# Mutating a nanobody against ribosomal protein bS16

The target is the bacterial small ribosomal subunit protein bS16.

Target sequence: MLTIRLSRIGKKKKPYYRVVVIERTRPRDGRVKEAVGTYDPLKKPAEIKLDAERIKHWIGLGAQPSDTVRSFLRQQKIA

Starting nanobody, numbered sequentially rather than by an antibody scheme: QVQLQESGGGLVQAGGSLRLSCAASGNTDSIVVVGWYRQAPGKERELVASILEGGILLYADSVKGRFTISRDNAKNTVYLQMNSLKPEDTAVYYCAAEVAQGDDDDDEEVLLEKYWGQGTQVTVSS

Predicted complex (target, then binder):
């Protein structure tokens, strides 16, 4: 099953996030199919960057965005 | 590793106001998103509002202008102020947190895990 979700690549004191397309059938390796965005909560204002064309591509293939990613898409008028 | 407790629900007449609270305990430093969801009888659970680390606020179109989400970090509590309530707002309201459950000492990428509260009933009468 394909999903589009946030993942953390920064640390607690320096948080930074990717928006990733991920396959949940593999336990610990190669699960990320593609990074399609970023969330930087430390920028003023906080910054959301989304690759609209790549996200639409994966949704068309059946990927399910998480509630937070879906909200990002609505905020940026992508879906 | 995160526990959420909702409070503030009740019965209110149309046009009234309620304030819901979501108190978080446990590994609260790793909370990335807190969201309020609601589920009316016979309907699917829907996201109402969320607040992200970094201060971004997100609202469902049906509640924009009437509901306000906010956070008190000192109390590890997120609030949902609900004004101009309508009978259609009647539902069980749930708090949920998305948490990065990673070890800070690693460069490892960490997916977010979701934790739910037990819910609080809001009933809006005509």
């Amino acid at each position: 099953m394909l999903t589009i979700r946030l993942s953390r690549i920064g640390k607690k004191k320096k948080p930074y996030y990717r928006v990733v397309v991920i396959e949940r059938t593999r336990p610990r390796d190669g699960r990320v199919k593609e990074a399609v965005g970023t969330y930087d909560p430390l920028k003023k204002p906080a910054e959301i960057k989304l690759d609209a064309e790549r996200i639409k591509h994966w949704i068309g293939l059946g990927a399910q965005p998480s509630d937070t990613v879906r909200s990002f898409l609505r905020q940026q008028k992508i879906a | 590793q995160v526990q959420l407790q909702e409070s503030g629900g009740g019965l209110v007449q149309a046009g009234g106001s309620l304030r819901l609270s979501c108190a978080a305990s446990g590994n609260t430093d790793s909370i990335v998103v807190v969201g309020w969801y609601r589920q009316a009888p016979g309907k699917e659970r829907e996201l109402v509002a969320s607040i992200l680390e970094g201060g971004i606020l997100l609202y469902a179109d049906s509640v924009k202008g009437r509901f306000t989400i906010s956070r008190d970090n000192a109390k590890n509590t997120v609030y949902l102020q609900m004004n101009s309530l309508k009978p259609e707002d009647t539902a069980v309201y749930y708090c949920a947190a998305e948490v990065a459950q990673g070890d800070d000492d690693d460069d490892e990428e960490v997916l977010l895990e979701k934790y739910w509260g037990q819910g609080t009933q809001v009933t809006v009468s005509s």

Every structure and binding effect here is computed and, however plausible, has not been measured.

## Round 1: G54A, A100T and E109D

In the binder's CDR2 loop, Gly54 grazes target Tyr39, Pro41 and Ala46. In CDR3, Ala100 rests against target Arg8, while Glu109 hydrogen-bonds to target Ser7, touches Ile9 and forms a salt bridge with Arg18. Would I regret ordering these mutations?

Prediction: Probably; modelled binding gets far worse.

Thr100 adds a hydrogen bond to target Arg8, but the shorter Asp109 loses the Ser7 bond and Ile9 contact. Ala54 meets target Pro41, while its neighbors Glu53 and Ile56 lose contacts with target Tyr39, suggesting a displaced CDR2. The starting design remains the current lead.

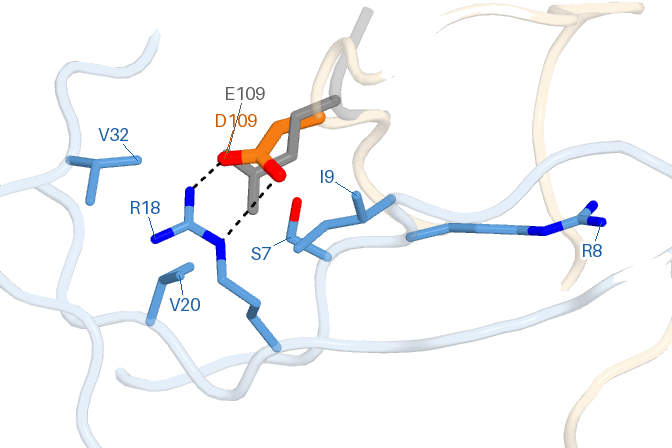
E109D, with the old side chain gray, the new one orange and target residues, including Ser7, Ile9 and Arg18, blue. Dashes in these pictures mark polar contacts in a single prediction; the discussion ignores those that don't recur across predictions.

## Round 2: D104E, D105E and L112I

All three sit in CDR3. Asp104 hydrogen-bonds with target Lys11 and Lys12, Asp105 has no stable partner, and Leu112 touches target Leu6 while its backbone bonds to Arg5. Before these go on the order sheet, do they hurt binding?

Prediction: Yes, binding is expected to suffer badly.

Ile112 keeps the same contacts and Glu105 stays unengaged, but Glu104 lets go of both target lysines. Its charge is unchanged, so the extra length may be the problem.

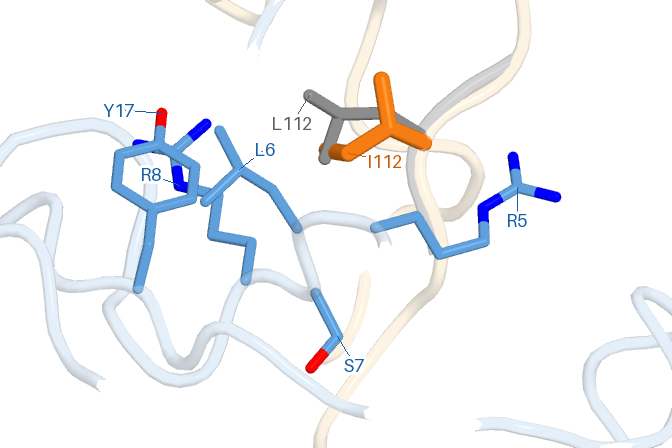
L112I beside target Arg5, Leu6 and Ser7.

## Round 3: G55R and L111M

Gly55 in CDR2 skims target Tyr39, and Leu111 in CDR3 lies against target Ile22. Is this variant a better binder, a worse one or equivalent?

Prediction: About equivalent, so the current lead stays.

Flexible Met111 keeps target Ile22 and reaches Arg5 and Ser7, and the backbone of binder Tyr59 bonds to target Arg74. Arg55 finds no lasting partner. The added contacts bring no clear computed benefit.

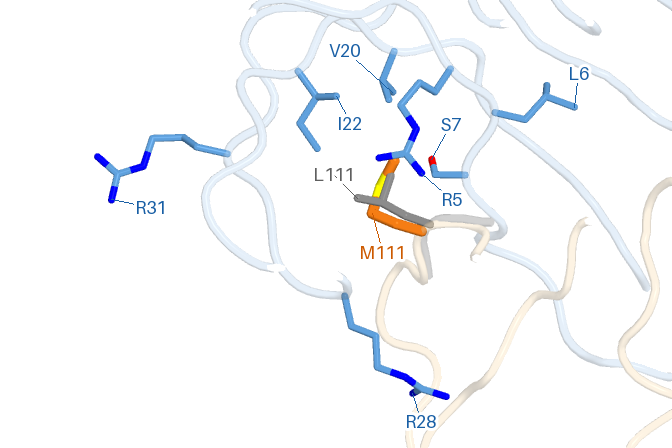
L111M near target Arg5, Ser7 and Ile22.

## Round 4: D29S, L52V and G54L

Asp29 in CDR1 brushes target Lys12. In CDR2, Leu52 sits against target Tyr39 and Phe72, and Gly54 lies near target Pro41. Does the variant retain, exceed or fall short of the current lead's binding?

Prediction: It falls far short.

Ser29 hydrogen-bonds to target Lys12, Val52 keeps both aromatic partners, and Leu54 reaches target Pro41 and Leu42. These contacts don't explain the drop. Perhaps the loop needs a backbone shape that glycine adopts more easily.

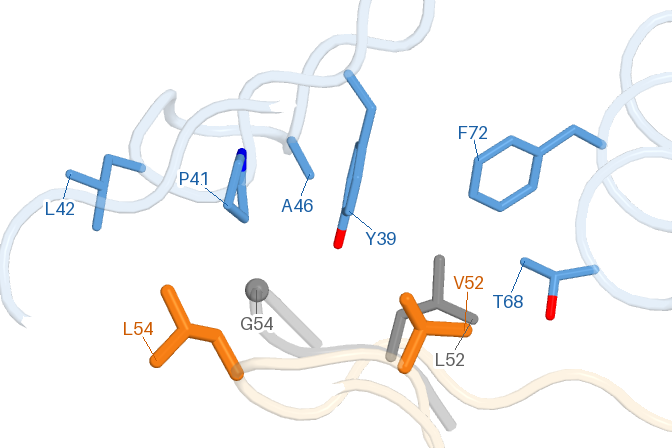
L52V and G54L with target Tyr39, Pro41, Leu42 and Phe72.

## Round 5: S30G, V34M and E109D

In CDR1, Ser30 just reaches target Lys12 and Val34 makes no consistent contact. Binder Glu109 engages target Ser7, Ile9 and Arg18. Do these mutations tend to improve or spoil binding?

Prediction: They tend to spoil it.

Asp109 keeps all three partners this time, while Gly30 and Met34 have none. Elsewhere, binder Asp104 stops packing against target Lys12, and binder Leu112 loses its backbone bond to target Arg5. The cost may come from a shift along CDR3.

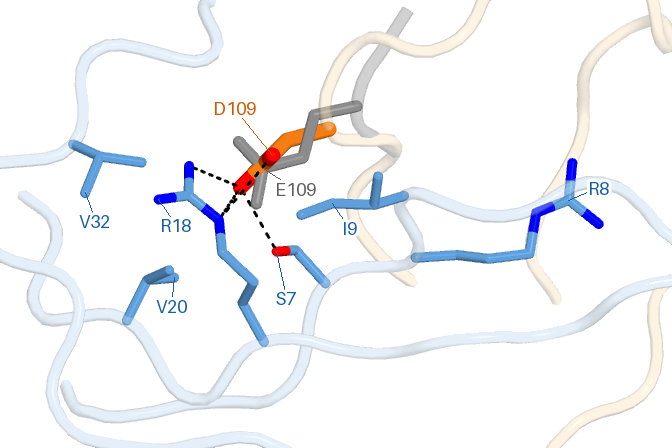
E109D among target Ser7, Ile9 and Arg18.

## Round 6: E53D, G54M and E109F

Glu53 in CDR2 touches target Pro15, hydrogen-bonds to Tyr17 and makes a backbone bond to Tyr39. Binder Gly54 grazes that same Tyr39, and Glu109 pairs with target Arg18. Do the changes strengthen the binder's hold?

Prediction: No, computed binding gets much weaker.

Met54 reaches target Tyr39, Ala46 and Ile48, but the shorter Asp53 loses both hydrogen bonds. Phe109 lies against target Ser7, Ile9 and Val32, with no charge to offer Arg18. The new nonpolar contacts apparently cannot replace the polar ones.

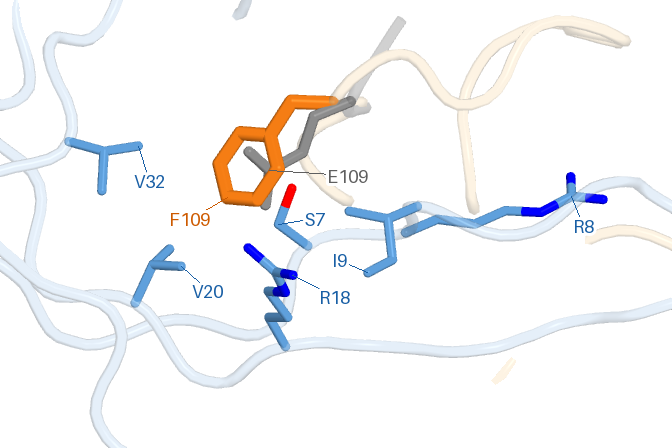
E109F with target Ser7, Ile9, Arg18 and Val32.

## Round 7: G54R and I56A

Ile56 in CDR2 covers a hydrophobic patch of target Tyr39, Ala46 and Ile48, with binder Gly54 at its edge. Is this a pair I'd regret ordering?

Prediction: Probably; expected binding is far worse.

The variant has no reliable placement on the target, so its contacts can't be read. Alanine plausibly leaves the patch uncovered, while arginine may crowd the loop.

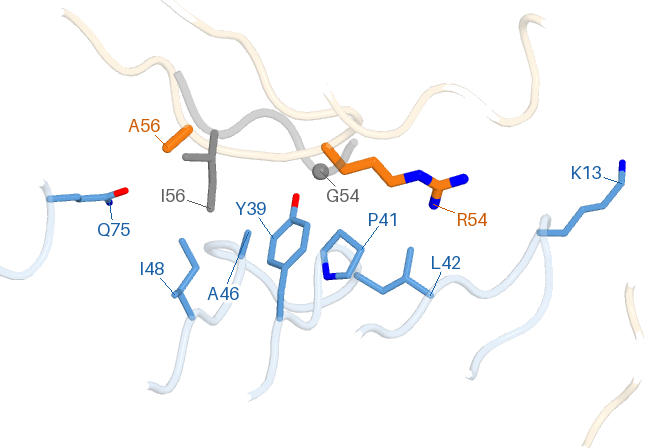
G54R and I56A with target Tyr39, Pro41, Ala46 and Ile48.

## Round 8: E53K and L58F

Binder Glu53 contacts target Pro15, Tyr17 and Tyr39. Further along CDR2, Leu58 leans on Ser71 and Phe72 in a target helix. Before I order this pair, does it hurt binding?

Prediction: No, it helps, and the variant becomes the current lead.

Lys53 gives up the hydrogen bond to target Tyr17, keeps the backbone bond to Tyr39, and lies against Pro15 and Pro41. Phe58 touches target Ser71, and binder Val33 gains target Thr68. Lysine's long carbon chain may suit the prolines, and a broad ring may cover the helix better, but neither mutation is tested alone.

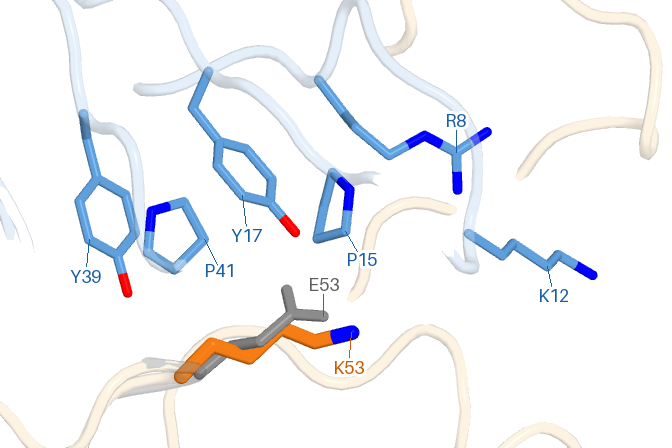
E53K near target Pro15, Tyr17, Tyr39 and Pro41.

## Round 9: I56L, D106Q and E113K

Binder Ile56 covers target Tyr39, Ala46 and Ile48. In the current lead's CDR3, Asp106 forms a salt bridge with target Lys11, while Glu113 has no regular partner. Better binder, worse binder or equivalent?

Prediction: Better binder. All three mutations join E53K and L58F in the current lead.

Leu56 covers the same patch, and neither Gln106 nor Lys113 holds the target. Binder Leu52 gains target Thr68, while binder Leu112 loses target Ser7. The contacts don't clearly explain the gain; leucine may fit better, or the very acidic CDR3 may benefit from less internal repulsion.

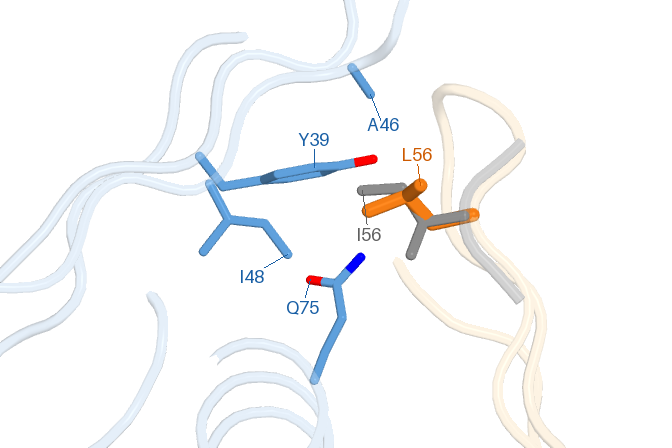
I56L beside target Tyr39, Ala46 and Ile48.

## Round 10: F58Y and L111I

Binder Phe58 now spans target Ser71, Phe72 and Gln75, and Leu111 touches target Ile22 and Pro27. Does this pair retain, exceed or fall short of the current lead's binding?

Prediction: It falls short.

Tyr58 hydrogen-bonds to target Arg74 but leaves Phe72 and Gln75. Ile111 trades target Pro27 for Arg5. Binder Leu52 and Leu56 also lose target Thr68 and Ala46, respectively. Despite some new contacts nearby, the hydroxyl may draw the ring out of a better nonpolar fit.

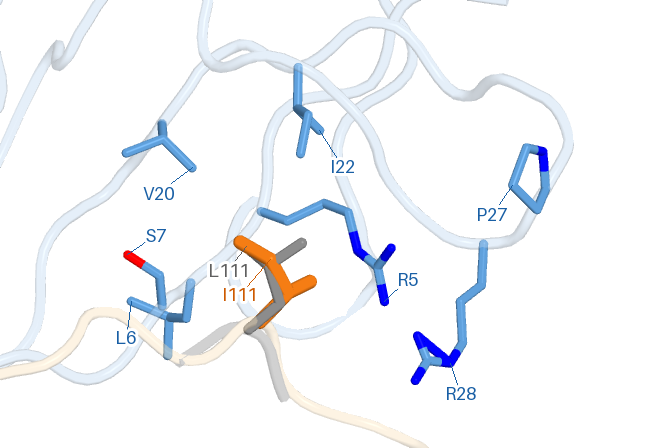
L111I with target Arg5, Ile22 and Pro27.

## Round 11: L52H and K53A

Binder Leu52 nestles among target Tyr39, Thr68 and Phe72. Its neighbor Lys53 touches target Pro15 and makes a backbone bond to Tyr39. Are these mutations likely to improve or spoil binding?

Prediction: They spoil it severely.

His52 hydrogen-bonds to target Tyr39 but loses Thr68, and Ala53 disengages. Binder Leu56 slips from target Ala46 and Ile48 toward Phe72. A polar ring beside a shortened side chain seems to disrupt CDR2's hydrophobic packing.

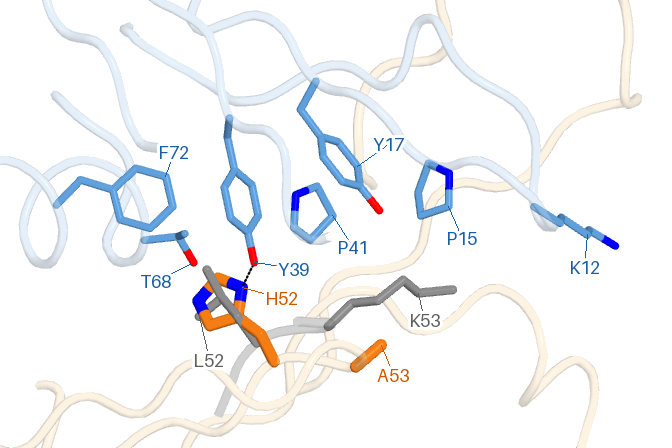
L52H and K53A among target Pro15, Tyr39, Thr68 and Phe72.

## Round 12: F58L, E98Q and L112R

Binder Phe58 lies on the target helix at Phe72. In CDR3, Glu98 hydrogen-bonds to target Thr68, and Leu112 contacts target Arg5 and Leu6. Does this trio tighten the binder's grip?

Prediction: No, modelled binding is much weaker.

No trustworthy arrangement of the complex emerges. Losing the ring, neutralizing Glu98 or putting a charge beside target Leu6 could each contribute.

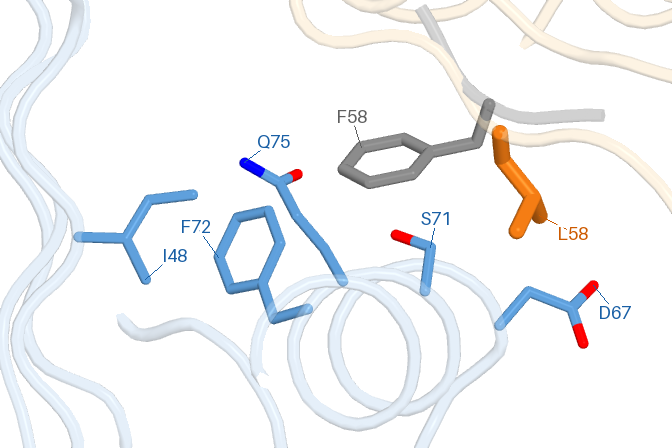
F58L near target Ser71, Phe72 and Gln75.

## Round 13: S30I and G54V

Both binder residues make only glancing contact, Ser30 with target Arg8 and Lys12, and Gly54 with target Tyr39, Pro41 and Ala46. Would I regret ordering the larger side chains?

Prediction: Probably; computed binding drops sharply.

The nanobody docks differently, with Val54 against target Glu34 and Arg54, and Ile30 unengaged. Branched valine may not fit the original arrangement, consistent with every other replacement of Gly54.

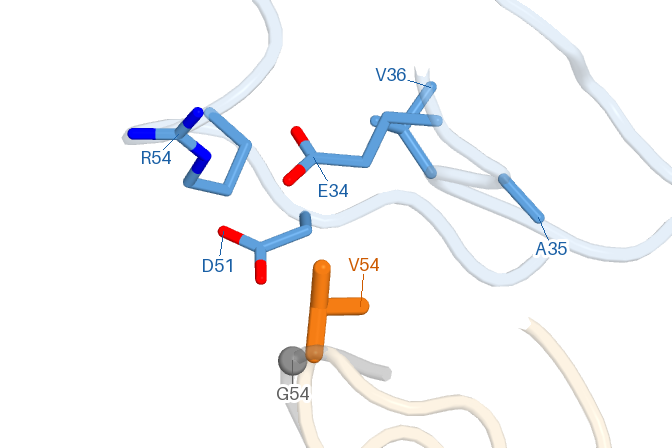
G54V near target Glu34 and Arg54, with the old binder laid onto the new pose.

## Round 14: L52I and L111T

Binder Leu52 contacts target Tyr39, Thr68 and Phe72, while Leu111 meets target Ile22 and Pro27. Before this pair goes on the order sheet, does it hurt binding?

Prediction: Yes, binding is expected to suffer.

Ile52 keeps the aromatic partners but loses target Thr68. The smaller, polar Thr111 leaves its hydrophobic partners and only skims target Arg5, Leu6 and Ser7. Both positions probably benefit from leucine's reach.

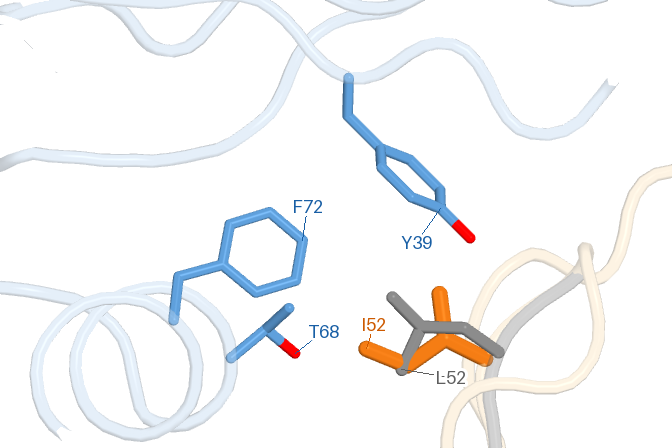
L52I with target Tyr39, Thr68 and Phe72.

## Round 15: A100F and E108Q

In CDR3, Ala100 sits against target Arg8, which Glu108 only brushes. Is the resulting binder better, worse or equivalent?

Prediction: A much worse binder.

Phe100 and Gln108 make the same contacts as their predecessors. Binder Leu111 gains target Arg5 and binder Leu52 loses target Thr68, which hardly explains so large a drop. Extra bulk or lost negative charge near target Arg8 might matter.

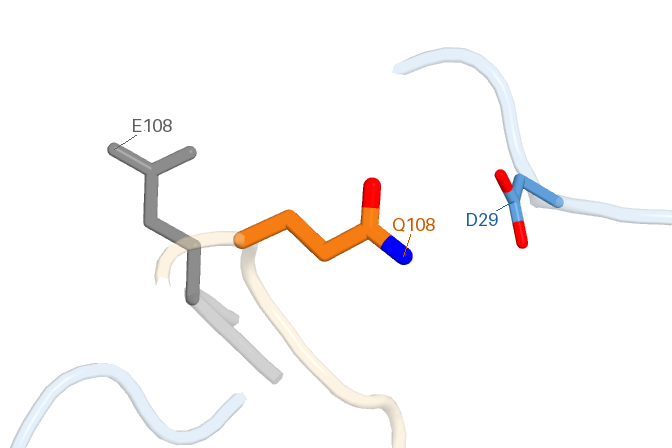
E108Q with target Asp29.

## Round 16: V32H and G102T

Val32 in CDR1 rests on target Tyr17, and Gly102 in CDR3 grazes target Arg8. Does the variant retain, exceed or fall short of the current lead's binding?

Prediction: It falls short by a wide margin.

His32 hydrogen-bonds to target Tyr17 and presses against Arg8, while Thr102 remains peripheral. Target Arg8 loses its packing with binder Ala100 and its salt bridge with binder Asp104, so histidine may be pushing it away from better partners.

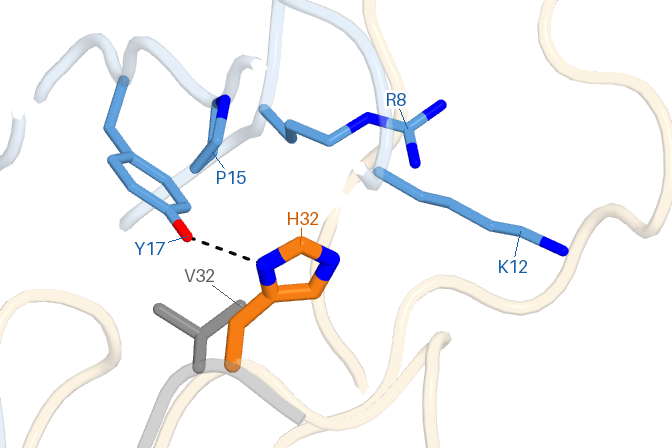
V32H beside target Arg8 and Tyr17.

## Round 17: K53E and F58L

These mutations restore two starting residues. Binder Lys53 currently contacts target Pro15 and Tyr39, and Phe58 covers target Ser71, Phe72 and Gln75. Does reverting tend to improve or spoil binding?

Prediction: It tends to spoil it, and badly.

Glu53 regains the bond to target Tyr17 and adds a salt bridge with Arg8. However, Leu58 loses target Gln75, Leu52 loses target Thr68, and Leu56 loses target Ala46 and Ile48. As in round 8, CDR2 packing appears to matter more than extra polar bonds.

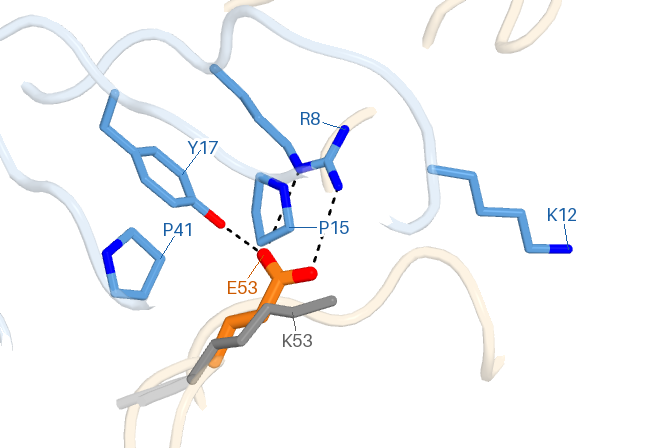
K53E near target Arg8, Pro15 and Tyr17.

## Round 18: G55E and F58N

Binder Gly55 lightly touches target Tyr39, and Phe58 lies across the target helix around Phe72. Does this pair strengthen the binder's hold?

Prediction: No, expected binding is far weaker.

The complex is too uncertain to assign contacts. Small, polar asparagine is probably a poor substitute for the ring, though Glu55 may share the blame.

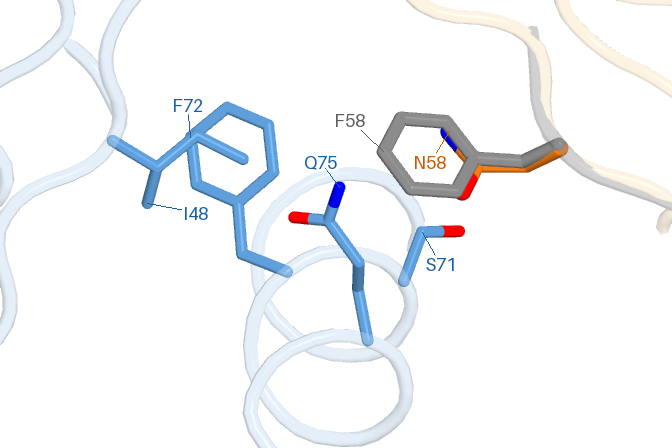
F58N near target Ser71, Phe72 and Gln75, with the variant laid onto the earlier design's pose.

## The final design and what bS16 wants

The best design comes from round 9 and carries E53K, I56L, L58F, D106Q and E113K. It is predicted to bind far better than the start, with a confidently modelled interface.

Final sequence: QVQLQESGGGLVQAGGSLRLSCAASGNTDSIVVVGWYRQAPGKERELVASILKGGLLFYADSVKGRFTISRDNAKNTVYLQMNSLKPEDTAVYYCAAEVAQGDDDQDEEVLLKKYWGQGTQVTVSS

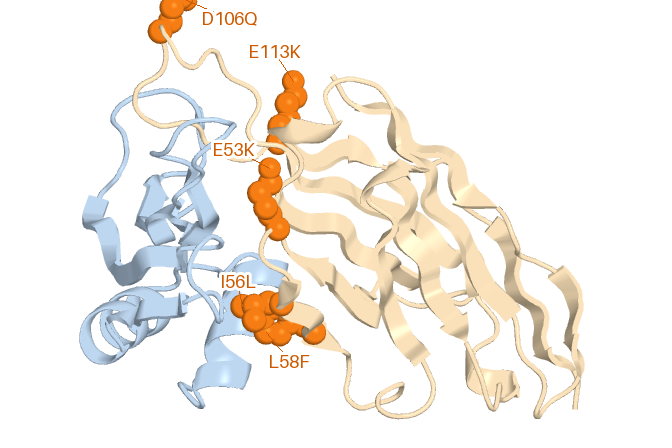
The whole final complex, with the target pale blue, the binder pale orange and side chains that differ from the start as orange spheres.

Because the mutations come in groups, preferences at single positions are inferences. In CDR2, the predictions favor hydrophobic coverage: Leu52 against target Tyr39, Thr68 and Phe72, Leu56 on target Tyr39, Ala46 and Ile48, and Phe58 along the target helix. They also favor a long Lys53 beside target Pro15, followed by glycine at 54.

In CDR3, they favor keeping Asp104 near target Arg8, Lys11 and Lys12, and Glu109 paired with target Arg18. Binder Val110 and Leu112 supply backbone bonds to the target strand at Arg8 and Arg5, and position 111 suits a long nonpolar side chain against target Ile22. Binder Tyr37 and Lys114 hold target Asp67, while binder Glu98 and Asp61 bond to target Thr68 and Arg74.

The predictions argue against replacing binder Gly54, crowding target Arg8 from positions 32 or 100, shortening the hydrophobic side chains, or trading CDR2 packing for an extra hydrogen bond.